Substitutions in a minibinder against a Deinococcus DUF2171 domain-containing protein

Target sequence: MEQGGEHLQVKDVNGEHVGTVDHMDGERVKLTKTDSADGQHHYLSLDQVESVDDVAVYLNVERSAIA

Starting binder: SEAALIERLLRVAVQFGELFLKAKSSYRKSLFATNAISFYAEAMRRRPPESPLKRKLDRLFKELLKDKKFGKKYKDFLKNN

Folding the sequences together gives this model.
Amino acid sequence: MEQGGEHLQVKDVNGEHVGTVDHMDGERVKLTKTDSADGQHHYLSLDQVESVDDVAVYLNVERSAIA
Amino acid sequence: SEAALIERLLRVAVQFGELFLKAKSSYRKSLFATNAISFYAEAMRRRPPESPLKRKLDRLFKELLKDKKFGKKYKDFLKNN
Repeated sequence: MEQGGEHLQVKDVNGEHVGTVDHMDGERVKLTKTDSADGQHHYLSLDQVESVDDVAVYLNVERSAIA
Repeated sequence: SEAALIERLLRVAVQFGELFLKAKSSYRKSLFATNAISFYAEAMRRRPPESPLKRKLDRLFKELLKDKKFGKKYKDFLKNN
């Protein structure tokens, strides 16, 4: 069973795993805190997204740029 | 550039809209619909010029608005934005 069942993963510009999409929170994409390095929810700005498919959201920035 | 950003926002909105149409679970349909709306709204805020991509997105949004479950959510979002 692959990791990307119902949930959508997030990959950075280098293909590194950033997190998993929790839900849309207003005008930002909210990531789950269980899949984050610091145990906090992180958010993507819409301009950081390069593309999306049925597996993941692909970013145009490195993981370190995510707030 | 602003033009490149607008095109990317439109393209991602299209991608989410197409995923919405294909999705089978209520969870995935909701996720893809919500994201399609957000990217569409952000692109429209920037006053995109007419283009084949924008016309495709407008057509996809008409289909999203017809959806029995998610159509009202789109209409309410558009009224508030």

All structures here are computed, and whether a substitution raises, lowers or preserves binding is likewise predicted, not measured.

Problem 1. Binder L31, in helix 2, rests against target L8. Should we expect L31F to leave binding intact, or change it?

Solution. Leave it intact, the prediction says. The larger ring meets target V21 and M24 instead, while binder R8 loses its salt bridge to target E50 and binder Q15 its packing on target V52. Gains and losses may cancel. The starting binder remains the running best.

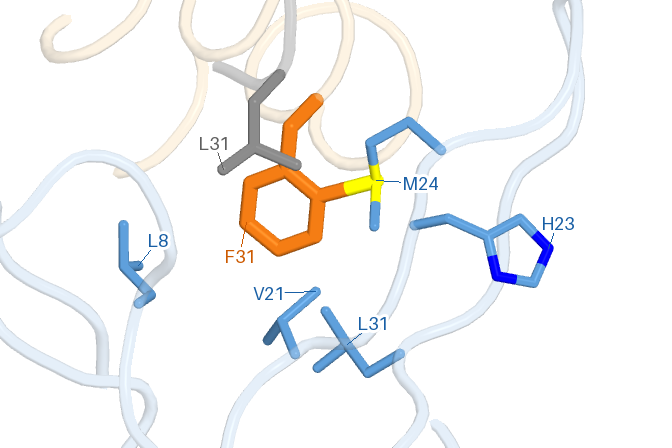
L31F beside target L8, V21, H23 and M24, with the old side chain gray, the new one orange and target residues blue. Here and below, any dashes link polar atoms that lie close in one sampled model; only those that persist from model to model count as bonds in the text.

Problem 2. Binder F16, in helix 1, lies against target V52, and binder L31 against target L8. Is predicted binding better after F16L and L31Y?

Solution. No, it is worse, and both are dropped. L16 still reaches target V52, though binder L19 no longer does. Y31 meets target H7, L8 and V21 and hydrogen-bonds to the L8 backbone. Thinner packing around V52 or a partly buried hydroxyl could be responsible.

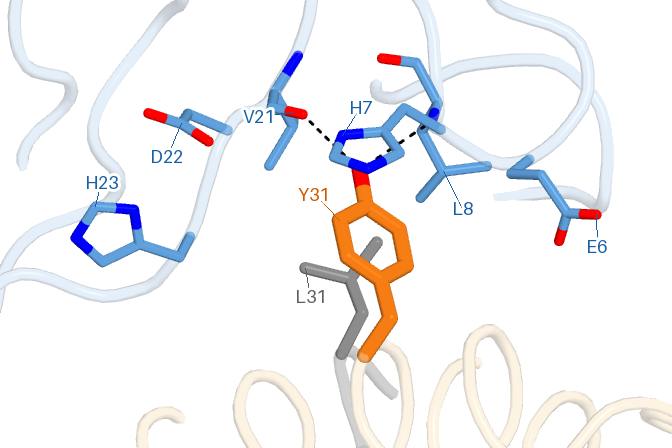
L31Y near target H7, L8 and V21.

Problem 3. Binder F77, in helix 4, has no lasting target contact. Imagine a version differing from the running best only by F77I. How would its predicted affinity compare?

Solution. Roughly unchanged, so it is not kept. I77 also stays off the target, and the lost salt bridge between binder R8 and target E50 apparently matters little.

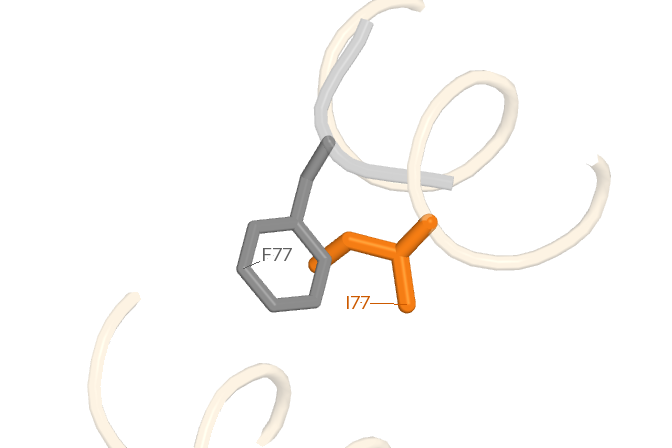
F77I, with the old binder laid onto the new pose and no target residue close enough to draw.

Problem 4. Binder R8 hydrogen-bonds to the backbone of target D47 and V49 and pairs with E50. Binder L19 covers target V52, D53 and D54; binder R28 hydrogen-bonds to the backbone of target G5, E6 and D54; binder F39 covers target L46 and V49. Would R8M, L19F, R28Q and F39M hurt modelled binding?

Solution. Yes, badly, and the set is rejected. No reliable bound arrangement emerges, so new contacts cannot be read. Removing two arginines from an acidic surface is a plausible cause, but no substitution is isolated.

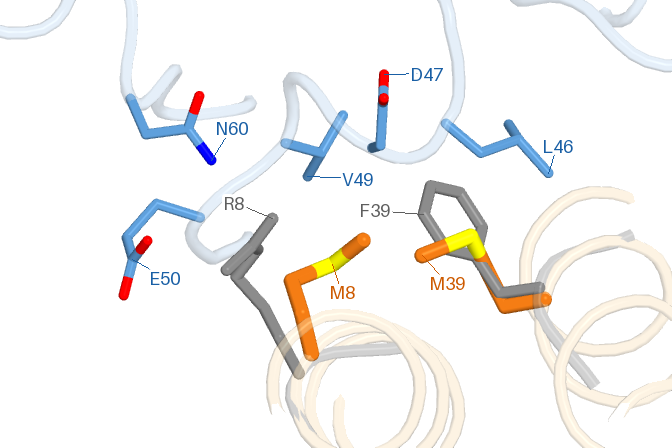
R8M and F39M laid onto the earlier design's pose, near target L46, D47, V49 and E50.

Problem 5. Binder L31 touches target L8, while binder L78, in helix 4, has no stable target contact. Do L31F and L78K together improve the modelled fit?

Solution. Yes, predicted binding improves, and this becomes the running best. F31 meets target V21, M24 and V29, and binder Y27 gains a hydrogen bond to the target D22 backbone, though binder L9 and Q15 lose packing. L31F alone was neutral, which points to L78K or the combination. K78 stays off the interface, but its positive charge may suit the acidic target.

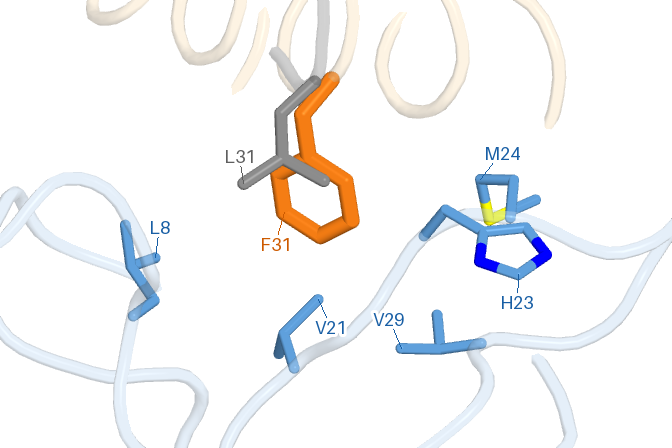
L31F among target L8, V21, M24 and V29.

Problem 6. Binder N35, in helix 2, sits against target M24. Binder L53 and L64, in helix 3, and F77 make no regular target contact. Do N35A, L53I, L64I and F77I weaken or strengthen the predicted grip?

Solution. They strengthen it, and all are carried forward. A35 still touches target M24, the isoleucines stay off the interface, and binder L9 and Q15 regain target L46 and V52. Binder E42 also nears target E27, a like charge. Alanine favors helices and may suit a methionine neighbor better than an amide does, but the credit cannot be divided.

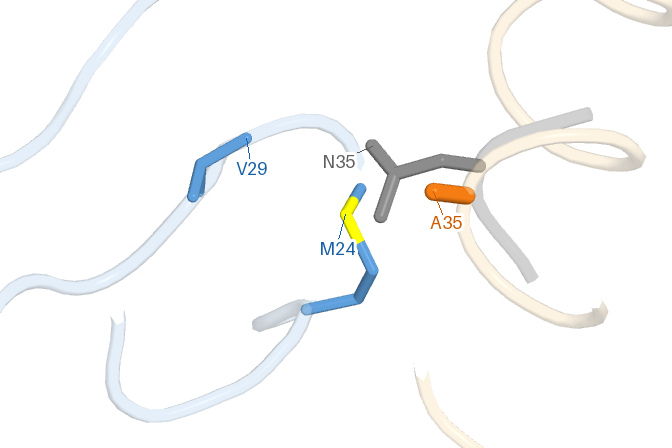
N35A beside target M24 and V29.

Problem 7. Binder L9 and F39 touch target L46, and F39 also V49. Binder R11 bonds to target E50 through a salt bridge and its backbone, and binder R28 to the backbone of target E6 and D54. Should we expect L9T, R11L, R28Y and F39A to preserve binding, or change it?

Solution. Change it, much for the worse in the prediction; none is kept. T9 and L11 lose hold of the target, and A39 only grazes L46. Y28 bonds to the backbone of target E6 and H7 but no longer D54. Binder L5, R8 and S25 lose contacts too. Lost hydrophobic bulk and lost positive charge probably both contribute.

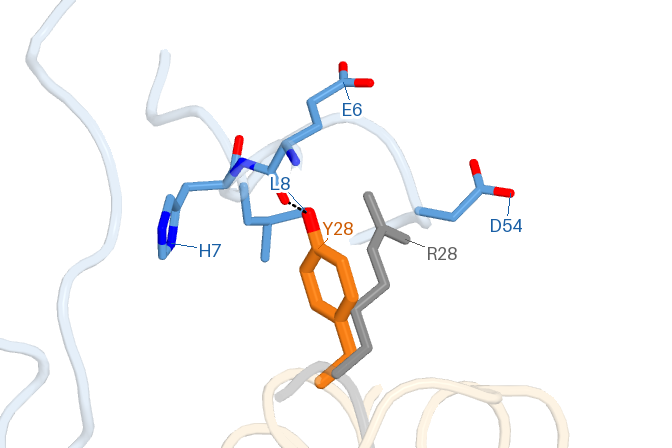
R28Y near target E6, H7, L8 and D54.

Problem 8. Binder K68, in helix 4, makes no sustained target contact. Is predicted binding better after K68P?

Solution. Not better, just unchanged, and lysine stays. P68 is also clear of the target. Proline often disrupts helices, but this position seems to tolerate it.

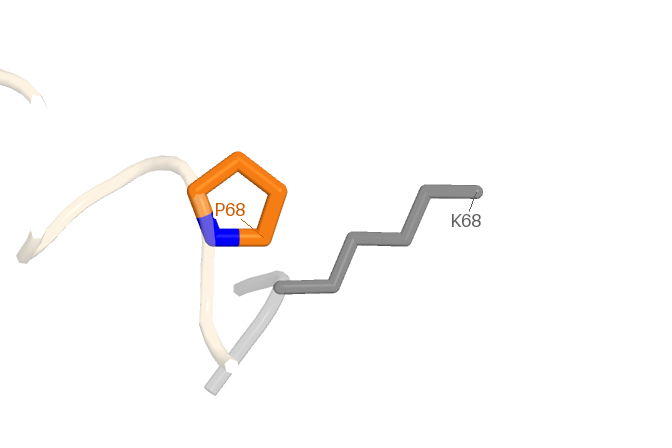
K68P, with the old binder laid onto the new pose and no target residue within drawing range.

Problem 9. Binder R8, in helix 1, now lies along target E50 and hydrogen-bonds to the backbone of target D47 and V49. With R8K as the only difference, how would predicted affinity compare?

Solution. It is comparable, and arginine stays. K8 keeps the D47 bond and E50 packing but loses the V49 bond. A long, positive side chain may be enough here.

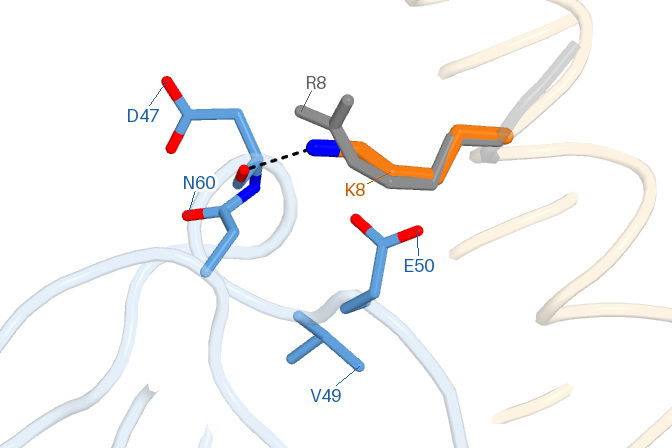
R8K beside target D47, V49 and E50.

Problem 10. Binder L19 covers target V52, D53 and D54, and binder S25, in a loop, hydrogen-bonds to target E6. Would L19Q and S25T hurt modelled binding?

Solution. Likely no real effect, and neither is adopted. Q19 keeps target D53 and D54, but it and binder Q15 lose V52. T25 keeps the hydroxyl bond and adds packing on target E6, while binder F31 gains target L8, perhaps compensating.

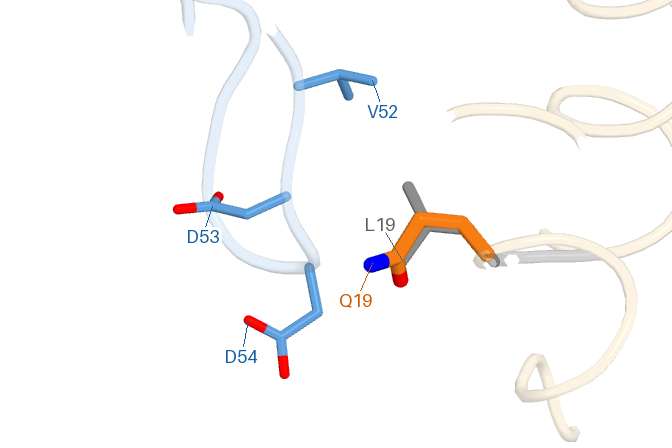
L19Q beside target V52, D53 and D54.

Problem 11. Binder R8 bonds to the backbone of target D47 and V49, and binder R28 to that of target E6 and D54. Do R8T and R28W improve the modelled fit?

Solution. No, predicted binding worsens, and both are dropped. T8 merely touches target E50, and W28 leans on target G4, E6 and L8. The arginines' backbone bonds vanish, along with the bonds from binder S25 to target E6 and binder Y27 to target H7. Packing apparently cannot replace these polar links, though the two substitutions are not separated.

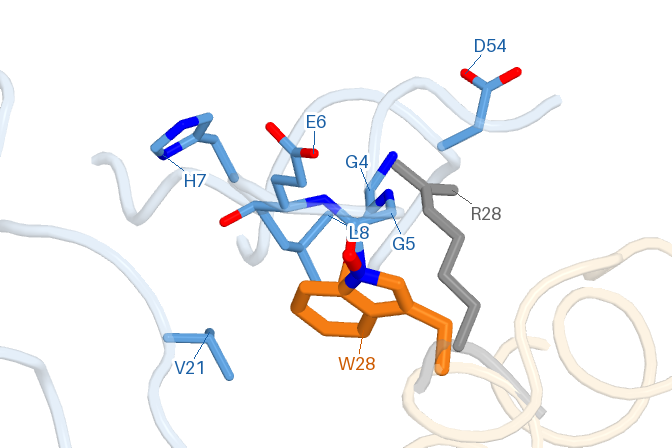
R28W near target G4, E6, L8 and D54.

Problem 12. Binder F31 now rests on target V21, H23 and M24. Does the reversal F31L weaken or strengthen the predicted grip?

Solution. Neither, and phenylalanine stays. L31 keeps target V21 and H23 but not M24. As in round 1, either hydrophobic side chain seems to serve.

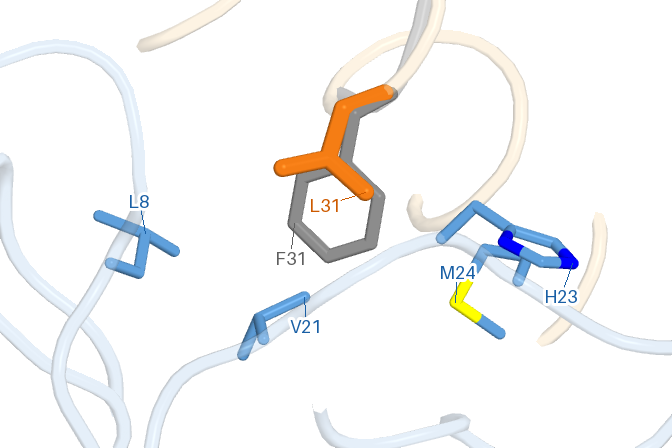
F31L near target V21, H23 and M24.

Problem 13. Binder V12 touches target V49; binder Q15 lies along target S51 and V52, bonding to the V52 backbone. Binder R28 links target E6 and D54, and binder F39 covers target L46 and V49. Should we expect V12Y, Q15R, R28H and F39M to leave binding intact?

Solution. No, it is predicted to be far worse, and the set is discarded. The model finds no trustworthy placement. Larger side chains at 12 and 15 may crowd the target strand, but R28 and F39 are also replaced, as in rounds 4 and 7.

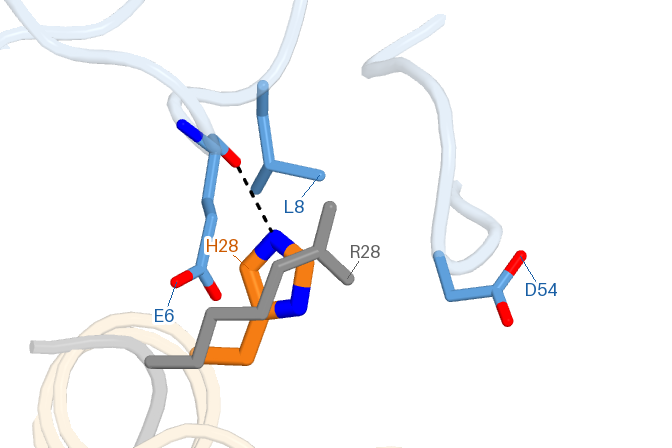
R28H near target E6, L8 and D54.

Problem 14. Binder T34, in helix 2, touches target M24. Is predicted binding better after T34N?

Solution. It is unchanged, so threonine stays. N34 also touches target M24, suggesting that this contact does not depend on threonine's shape.

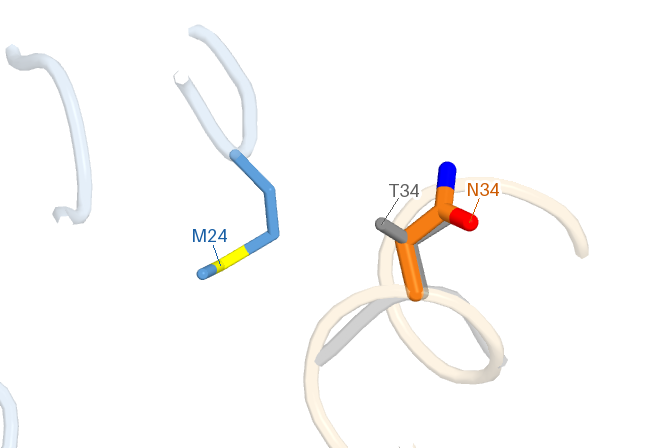
T34N beside target M24.

Problem 15. Binder V12 touches target V49, binder T34 and A35 touch target M24, and binder S38 just brushes target M24, G26 and L46. Imagine a version with V12G, T34A, A35M and S38L. How would predicted affinity compare?

Solution. About the same, and the running best stands. G12 loses contact and A34 nearly does, while binder L5, L9 and R11 shed interactions. However, M35 reaches target M24, V29 and L46, and L38 meets target E27 and L46. Fuller packing from helix 2 may offset a looser helix 1.

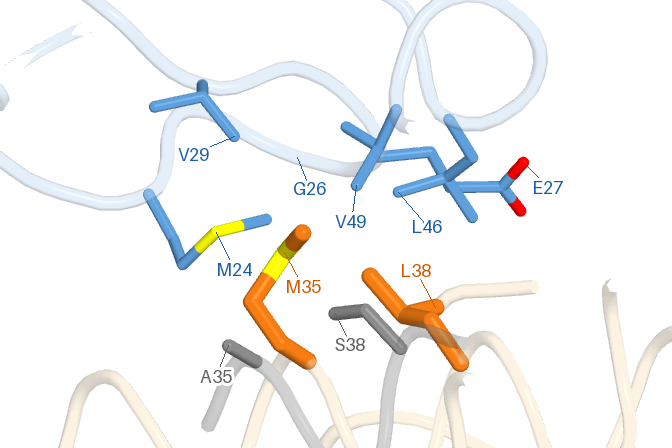
A35M and S38L near target M24, E27, V29 and L46.

Problem 16. Binder L57, in helix 3, has no persistent target contact. Would L57A hurt modelled binding?

Solution. No, it should actually help, and this becomes the running best. A57 is also away from the target, so contacts do not explain the gain; the binder's own helices may settle differently.

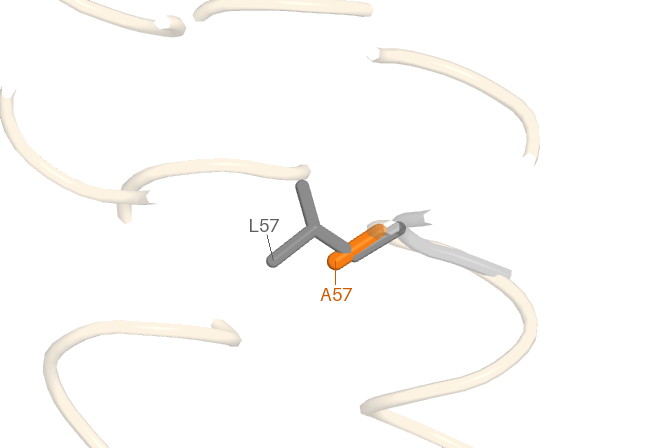
L57A, with no target residue near enough to draw.

Problem 17. Binder Y27, in helix 2, lies against target E6 and H7 and hydrogen-bonds to H7 and the D22 backbone. Does Y27S improve the modelled fit?

Solution. No, predicted binding worsens, and tyrosine stays. S27 makes no lasting contact, and binder R28 loses its bond to the target G5 backbone. Serine keeps a hydroxyl but probably lacks the reach and flat packing surface needed here.

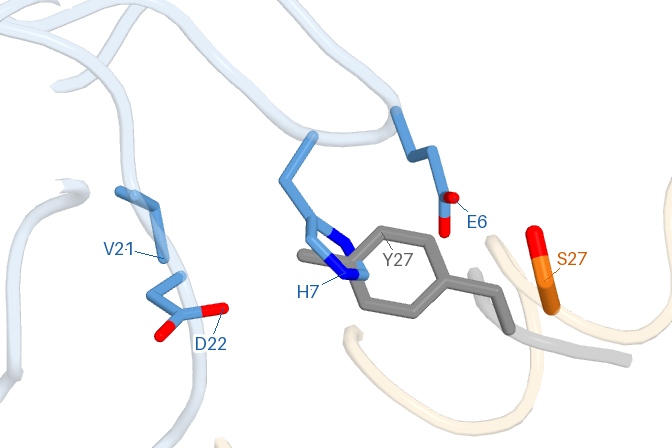
Y27S near target E6, H7, V21 and D22.

The best design overall comes from round 16 and carries L31F, N35A, L53I, L57A, L64I, F77I and L78K. Its interface is modelled with confidence, and it is predicted to bind far better than the start.

Final binder: SEAALIERLLRVAVQFGELFLKAKSSYRKSFFATAAISFYAEAMRRRPPESPIKRKADRLFKEILKDKKFGKKYKDIKKNN

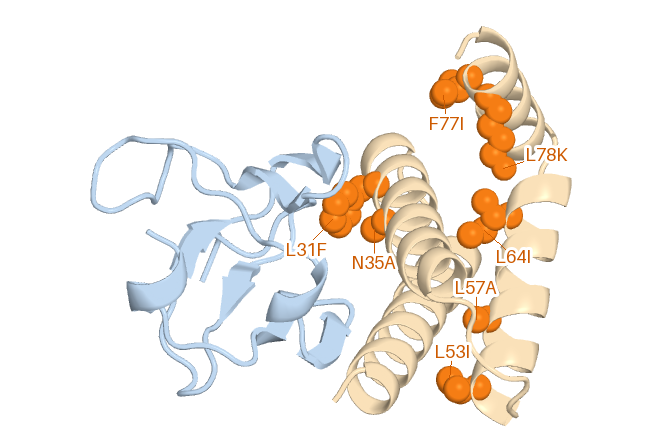
The final complex, with the target pale blue, the binder pale orange and side chains that differ from the start as orange spheres.

Against the target's E6 and H7 loop, the predictions favor binder Y27, the clearest individual requirement, and R28, which also reaches target D54. Along target D47 to V52, they favor arginine or lysine at binder position 8, with R11 paired to target E50 and Q15 bonded to the V52 backbone. They favor hydrophobic cover from binder L9 and F39 on target L46 and from binder F16 on target V52. Near target V21 and M24, binder position 31 accepts leucine or phenylalanine, and the best design has alanine at 35.

The predictions argue against shrinking Y27, or replacing R28 and F39, although those two changed only alongside other residues. They also favor exploring beyond the interface, since every improving round included a substitution with no steady target contact.